Substitutions in a nanobody directed at a Nitrospira HPt domain

A helical phenylalanine was the most distinctive residue of the site studied on this HPt domain-containing protein from Nitrospira. Around it lay an isoleucine, a tyrosine, several glycines and some acidic side chains. All structures and binding outcomes described here were predicted by computer, and none was measured.

Target: MQTPPPASSDRVLVRIERDFESIVPGFLANRKKDLHTLHRALAEKDFRTIQLLGHRMKGDGGGYGFDRISEIGGVMELAAQRQDYAASEQHIKQLEHFLACVHIEYV

Starting nanobody: EVQLVESGGGLVQTGGSLRLSCTASGSIFSFNLVGWYRQVPGTQYELVAGILISGSTPYEDSVKGRFTISRDNAKNTLYLQMNSLKPEDTGMYYCAGLDRRRGTKSWGQGTQVTVSS

Folding the sequences together gives this model.
């Protein structure tokens, strides 16, 4: 039985135009604040808040170059609209993972 | 190519205000990011305020709460209202637009902002 080669880091690499370098850190910091709000909203079954934050992320992520944030926001919004706790929790975890692992290459 | 022309720079005392304008020869709405960059001597150009296609208006941290970007669709004009100006805001300010589809940027010629103590 062989050992696989060493795994690369668990990074999520995102390439973004250098034009955005001065505003991307603020955008990501706000998404980390949103994550705290989302965890609280989930515990309280406040699907209206989850839906609102999902909608905002869906609309804004791609403009900065974070297509993944827009994708997560879209599915989060839909899950919250149907008051689906398990799906909402899953999508909040997807956002948490992305924010923990994202590394940006400015081009 | 869209031509961009800035105006409104000048000399102002600390705490003062200026309003920059940027008039475009074509639509500014096609830019993925249109906004104001500044160059502090010895540094690279940095975006200080922008407007995205989504309508979002992000700001660089040091200008938040002091600067406001806006646009007038009928006049094809971008504005930067700069309040509570500080000496560190001194620099050359450029209007610019990023077109991702074409991979191009349009730049104005710049307008000087000088904030005296």
């Amino acid at each position: 039985m062989q050992t696989p080669p060493p795994a690369s880091s668990d990074r999520v690499l995102v390439r973004i135009e250098r034009d955005f370098e001065s505003i991307v850190p603020g955008f990501l910091a706000n998404r980390k604040k949103d994550l705290h709000t989302l965890h609280r909203a989930l515990a309280e079954k406040d699907f209206r808040t989850i839906q609102l934050l999902g909608h905002r992320m869906k609309g804004d992520g791609g403009g900065y170059g974070f297509d993944r944030i827009s994708e997560i926001g879209g599915v989060m919004e839909l899950a919250a609209q149907r008051q689906d706790y398990a799906a909402s929790e899953q999508h909040i975890k997807q956002l948490e993972h992305f924010l923990a692992c994202v590394h940006i290459e400015y081009v | 190519e869209v031509q961009l022309v800035e105006s409104g720079g000048g000399l102002v005392q600390t705490g003062g205000s200026l309003r920059l304008s940027c008039t475009a020869s074509g639509s500014i709405f096609s830019f993925n990011l249109v906004g104001w960059y500044r160059q502090v001597p010895g540094t690279q150009y940095e975006l200080v305020a922008g407007i995205l296609i989504s309508g979002s208006t992000p700001y660089e941290d040091s200008v938040k709460g002091r600067f406001t970007i806006s646009r007038d669709n009928a006049k094809n004009t971008l504005y930067l209202q700069m309040n509570s100006l500080k000496p560190e805001d001194t620099g050359m300010y450029y209007c610019a637009g990023l077109d991702r589809r074409r991979g191009t940027k349009s730049w104005g010629q710049g307008t000087q902002v000088t904030v005296s103590s």

Residues were numbered sequentially along each chain, without an antibody numbering scheme. Every substitution was made in the binder, on the running best, which was initially the starting nanobody.

(1) F31L/T57I/T104S altered one residue in each CDR, none in steady contact with the target. Our model estimated that it diminished binding. The new residues made no lasting contact either, so the contacts left the loss unexplained.

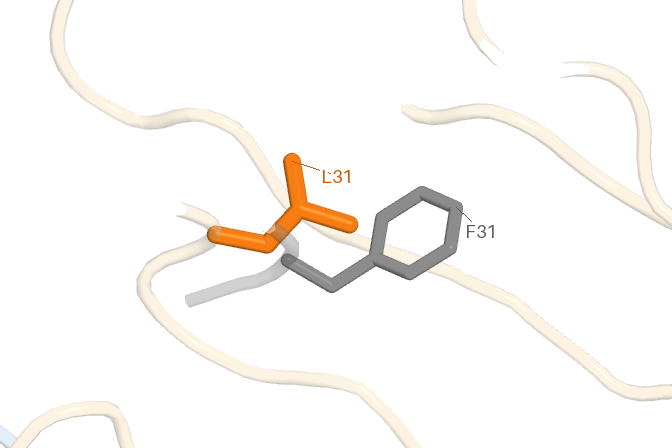
F31L, with no target residue near enough to draw; close-ups show old side chains in gray, new ones in orange and target residues in blue. Dashes in these pictures mark polar contacts in a single prediction; the discussion ignores those that don't recur across predictions.

(2) L98R/K105Y replaced a CDR3 leucine that lay against the target's Glu17 and Phe20, and a lysine salt-bridged to its Asp19. The modeled candidate appeared to impair binding severely. It could not be placed reliably; losing a nonpolar contact and a charge pair together was a plausible cause.

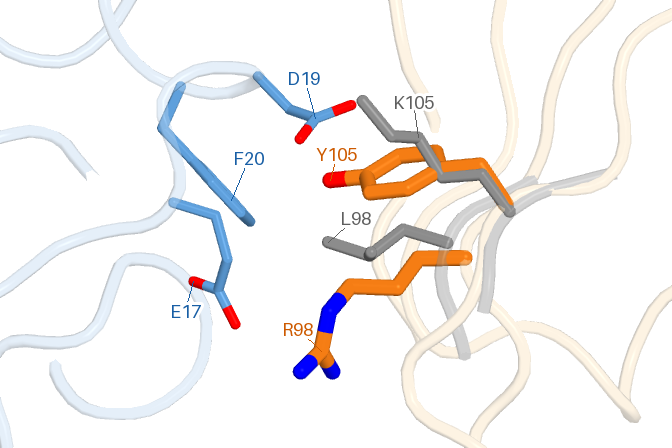
L98R/K105Y, overlaid on the earlier pose, with target Glu17, Asp19 and Phe20.

(3) L52I/I53L/K105R changed CDR2's Leu52, which touched the target's Phe20 and Tyr64, its non-contacting neighbor Ile53, and the lysine paired with target Asp19. Computed against the running best, the outcome was positive for binding, and all three substitutions were carried forward. Ile52 met the target's Gly63 and Tyr64, Leu53 made no steady contact, and Arg105 kept the salt bridge. Arginine's broad charged group may have suited the carboxylate, but no substitution could be credited individually.

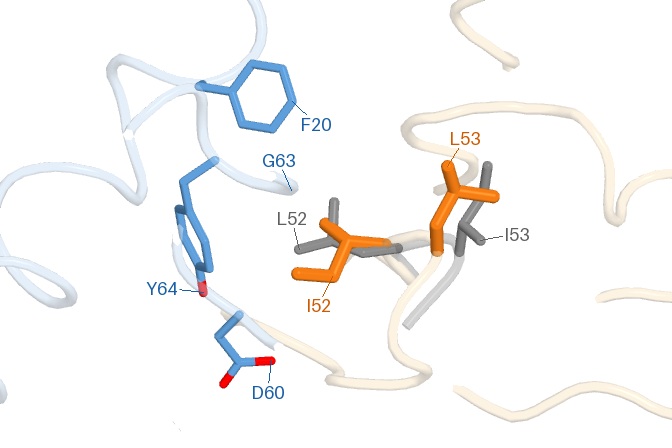
L52I/I53L with target Phe20, Asp60, Gly63 and Tyr64.

(4) I52F/S54G replaced the isoleucine resting on the target's Gly63 and Tyr64, and a serine hydrogen-bonded to its Asp60. Our model estimated that the pair boosted binding, and this candidate became the running best. Phe52 reached across the target's Phe20, Ile23, Asp60, Gly63 and Tyr64. The backbone of binder residues 54 to 56 now hydrogen-bonded to target Asp60, and Gly54 also bonded to the backbone of target Gly59, although binder Leu47 lost its bond to target Ser22. The ring probably filled the nonpolar patch while glycine let the loop settle against the helix, but their contributions were not separated.

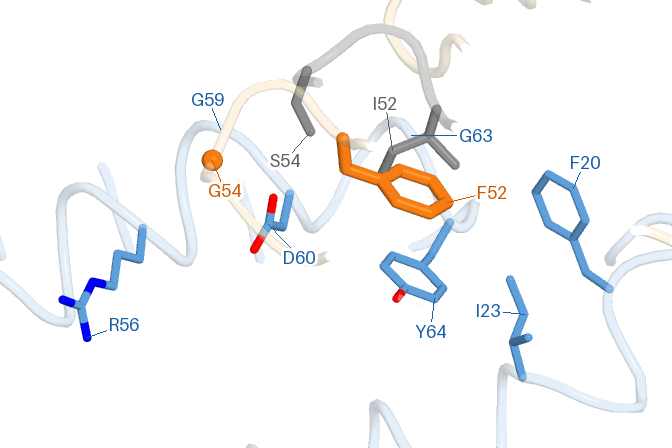
I52F/S54G with target Phe20, Ile23, Gly59, Asp60, Gly63 and Tyr64.

(5) L53K/S56G/L98H altered Leu53, by now against the target's Gly59; Ser56, hydrogen-bonded to its Asp60 and Tyr64; and Leu98, on its Phe20. As modeled, the candidate appeared to weaken binding greatly. Lys53 and His98 only grazed the target, Gly56 kept the backbone bond but lost Tyr64, and binder Phe52 parted from Phe20. Poorer nonpolar packing was a likely contributor.

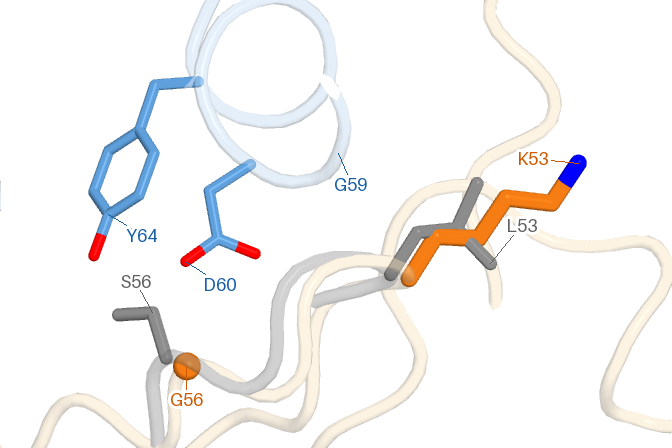
S56G/L53K with target Gly59, Asp60 and Tyr64.

(6) F52L/L53I restored the starting residues in place of the ring spanning the nonpolar patch and the leucine on target Gly59. The computed outcome, relative to the running best, was strongly negative for binding. Leu52 fell short of the target's Ile23 and Asp60, Ile53 made no steady contact, and binder Gly54 and Gly55 lost their backbone bonds. Glycine at 54 thus seemed insufficient to seat the loop alone.

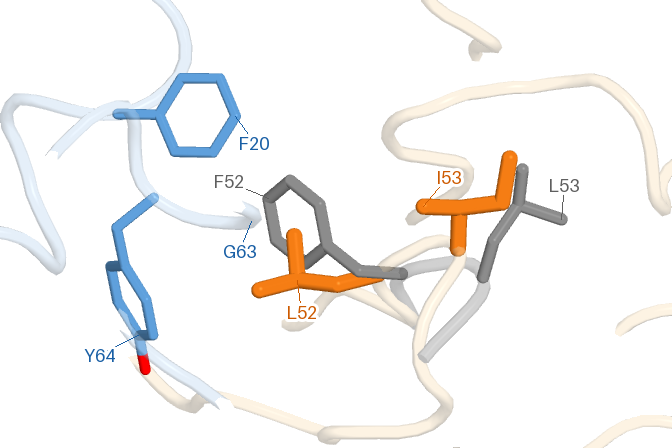
F52L/L53I with target Phe20, Gly63 and Tyr64, the old binder overlaid on the new pose.

(7) F52A/G54T/G55E replaced the same ring and both glycines whose backbones bonded to the target's Asp60. Our model estimated that binding fell sharply. No dependable complex emerged. Alanine presumably left the patch uncovered, threonine may have crowded the helix, and glutamate would have brought a like charge near Asp60.

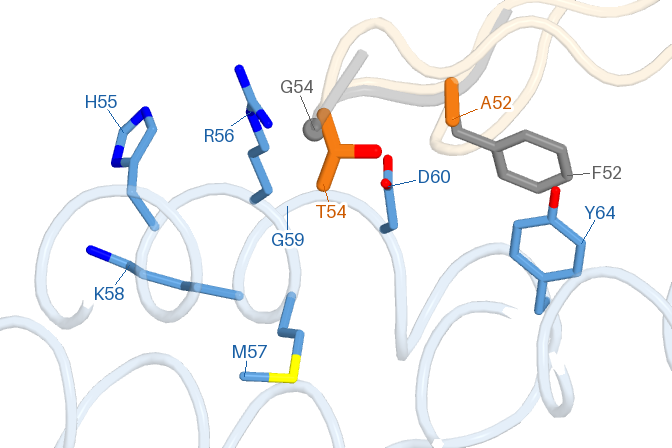
F52A/G54T, overlaid on the earlier pose, with target Arg56, Gly59, Asp60 and Tyr64.

(8) G54K/R100L changed the glycine against the target's Gly59 and Asp60, and a CDR3 arginine that paired with its Glu17 and hydrogen-bonded to its backbone from Gly62 to Tyr64. In the model, this appeared to impair binding severely. The binding mode was unresolved. Leucine could supply none of arginine's polar bonds, and lysine may have been too bulky at 54.

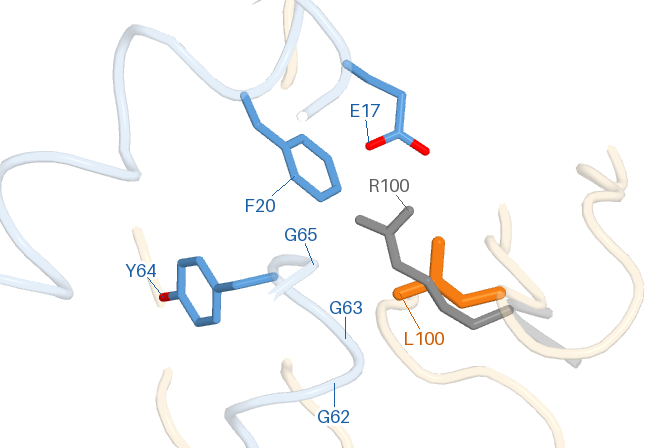
R100L, overlaid on the earlier pose, with target Glu17, Phe20 and Gly62 to Gly65.

(9) G54S/R105K reverted the glycine bonded to the target's Gly59 and Asp60, and the arginine now bridging its Glu17 and Asp19. Computed against the running best, the result was heavily unfavorable for binding. Lys105 retained both salt bridges. Ser54 hydrogen-bonded to Asp60, but the backbone bonds of binder residues 54 to 56 vanished. This pointed to position 54, where even a small side chain seemed to disturb the loop's fit.

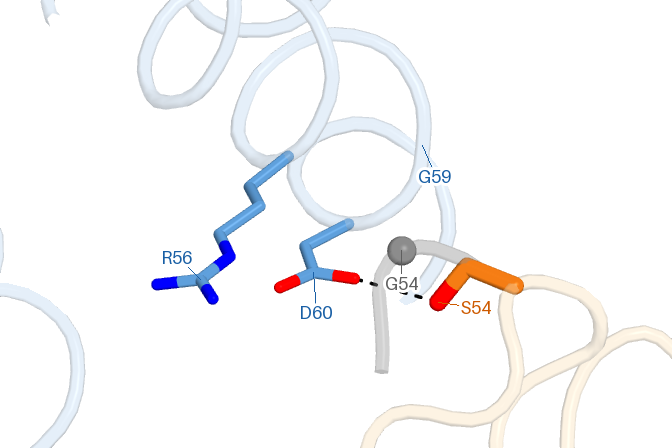
G54S with target Arg56, Gly59 and Asp60.

(10) L33I/F52Y/L98P altered three binder residues that all touched the target's Phe20, one from each CDR. Our model estimated that it greatly diminished binding. No trustworthy pose was found. Altered branching, an added hydroxyl or proline's rigid backbone could each have disrupted the packing around Phe20.

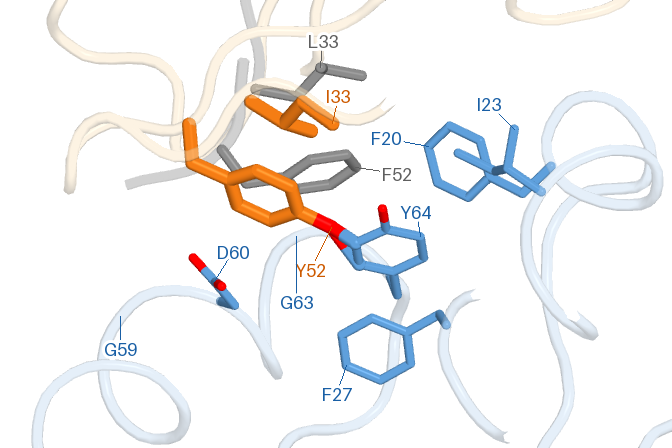
F52Y/L33I with target Phe20, Ile23, Phe27, Asp60, Gly63 and Tyr64.

(11) F52L/R105D exchanged the ring on the nonpolar patch and the arginine paired with the target's Glu17 and Asp19. The modeled pair appeared to weaken binding drastically. The binder's position was uncertain. Aspartate would be expected to repel both carboxylates, probably compounding the loss of the ring.

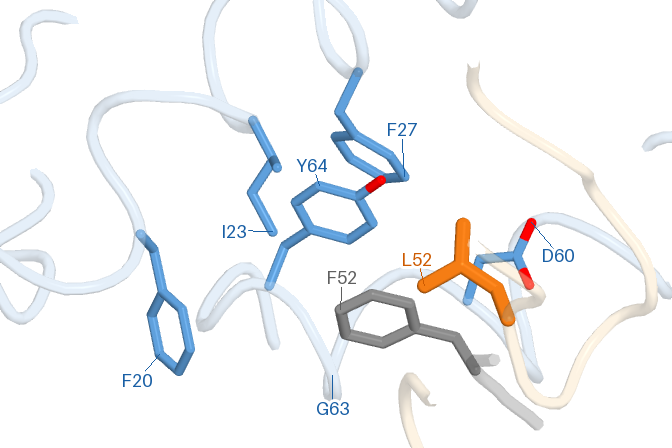
F52L with target Phe20, Ile23, Phe27, Asp60, Gly63 and Tyr64.

(12) F52Y/R100T/R105K changed that ring and both arginines paired with the target's Glu17. Against the running best, the computed outcome was strongly negative for binding. The model gave no reliable arrangement. Threonine, short and uncharged, was unlikely to replace Arg100's bonds, so the result could not be assigned to tyrosine alone.

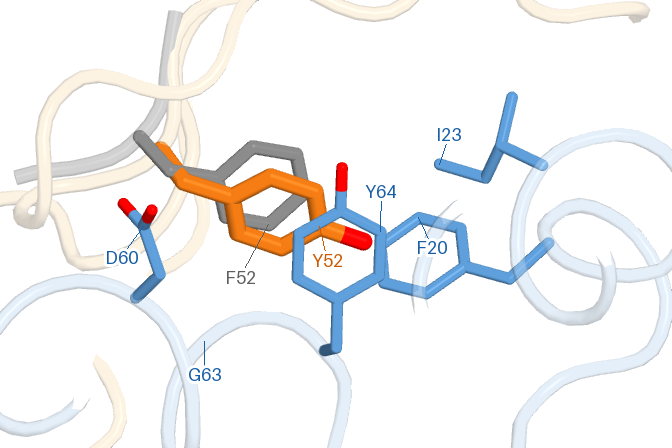
F52Y, overlaid on the earlier pose, with target Phe20, Ile23, Asp60, Gly63 and Tyr64.

(13) F52M/L53I replaced the ring reaching the target's Phe20 and Ile23, and the leucine on its Gly59. Our model estimated a large drop in binding. Met52 touched only the target's Gly63 and Tyr64, Ile53 merely brushed Gly59, and the loop's backbone bonds to target Asp60 disappeared. A flexible nonpolar chain seemed a poor replacement for a flat ring, although Ile53 may have shared responsibility.

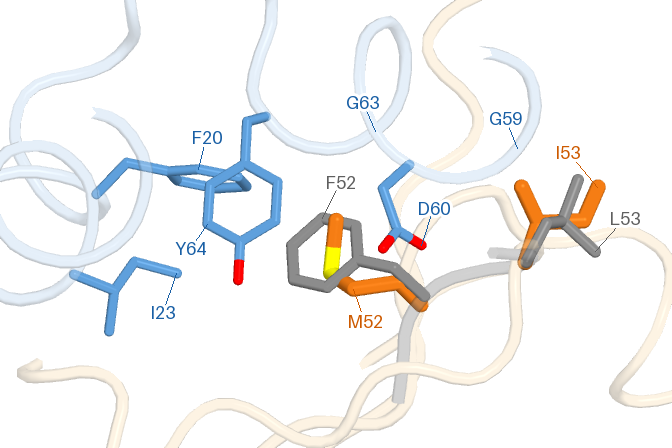
F52M/L53I with target Phe20, Ile23, Gly59, Asp60, Gly63 and Tyr64.

(14) F52H/R100G altered the ring on the nonpolar patch and the arginine bonded to the target's Glu17 and backbone. When modeled, it appeared to impair binding severely. No credible complex resulted. Histidine's smaller, polar ring probably suited the patch less well, and glycine removed the arginine side chain altogether.

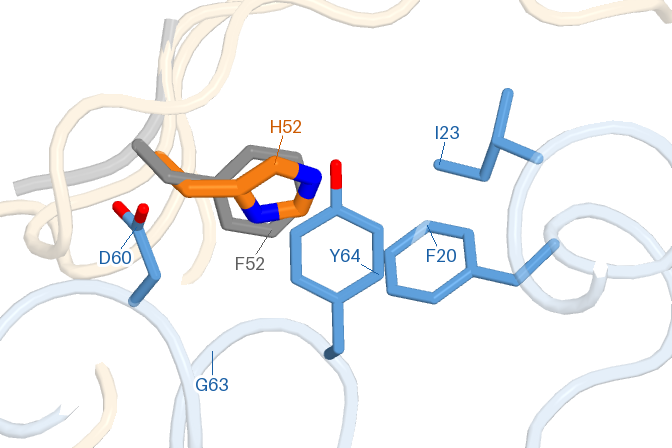
F52H, overlaid on the earlier pose, with target Phe20, Ile23, Asp60, Gly63 and Tyr64.

(15) N32S/L53F/G54V changed a CDR1 asparagine touching the target's Gly63 and two CDR2 residues against its Gly59. The computed comparison with the running best was heavily negative for binding. The candidate could not be positioned with confidence, possibly because phenylalanine and branched valine added bulk where the loop ran close to the helix.

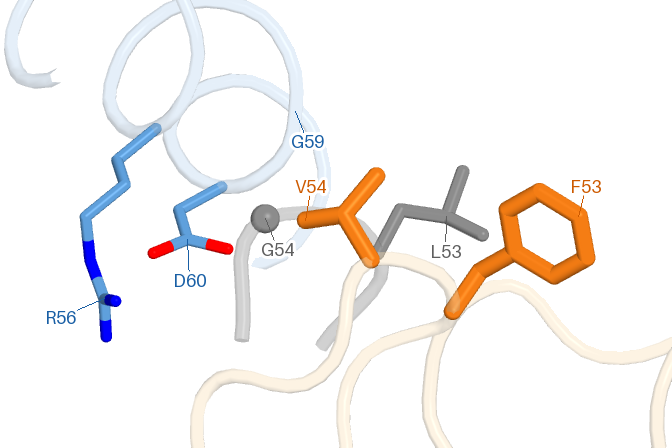
G54V/L53F with target Arg56, Gly59 and Asp60.

(16) F52V/G54N replaced the ring spanning the nonpolar patch and the glycine bonded to the target's Gly59 and Asp60. Our model estimated that it sharply diminished binding. Val52 reached only the target's Gly63 and Tyr64. Asn54 hydrogen-bonded to Asp60, but the loop's backbone bonds were lost, and added CDR3 contacts with target Glu17 and Phe20 apparently did not compensate.

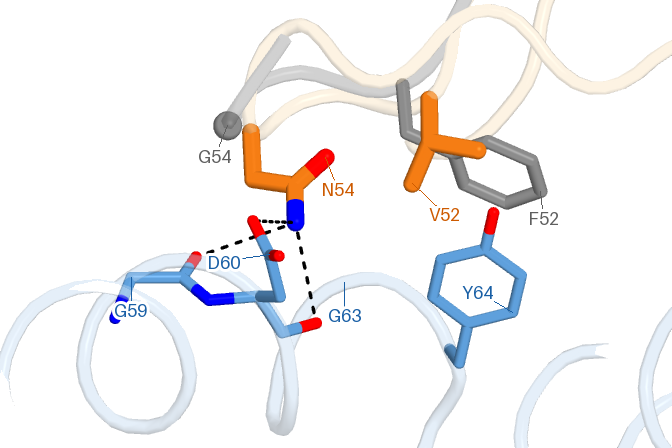
F52V/G54N with target Gly59, Asp60, Gly63 and Tyr64, the old binder overlaid on the new pose.

The best design overall was candidate 4, which differed from the start by L52F/I53L/S54G/K105R. It had a confidently modeled interface and was predicted to bind better than the starting nanobody.

Final nanobody: EVQLVESGGGLVQTGGSLRLSCTASGSIFSFNLVGWYRQVPGTQYELVAGIFLGGSTPYEDSVKGRFTISRDNAKNTLYLQMNSLKPEDTGMYYCAGLDRRRGTRSWGQGTQVTVSS

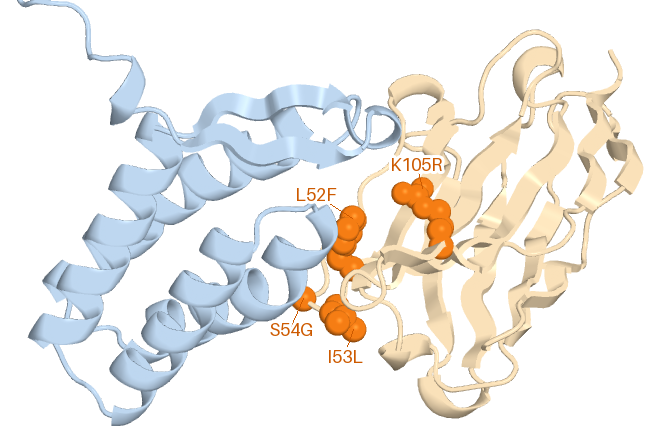
The final complex, with the target in pale blue, the binder in pale orange and side chains differing from the start as orange spheres.

Because substitutions always came in groups, preferences at single positions remained inferences. The predictions favored phenylalanine at binder position 52, covering the target's Phe20, Ile23, Gly63 and Tyr64, with leucines at 33 and 98 also against Phe20. They favored Leu53, Gly54, Gly55 and Ser56 in CDR2, which brought the binder's backbone onto the target's Gly59 and Asp60. They also favored Arg100 for the target's Glu17 and nearby backbone, and a positive charge at 105, arginine in the best design, for its Glu17 and Asp19. The changes to avoid, on these predictions, were a smaller or more polar residue at 52, any side chain at 54, replacement of Leu98 or Arg100, and a negative charge facing the target's carboxylates.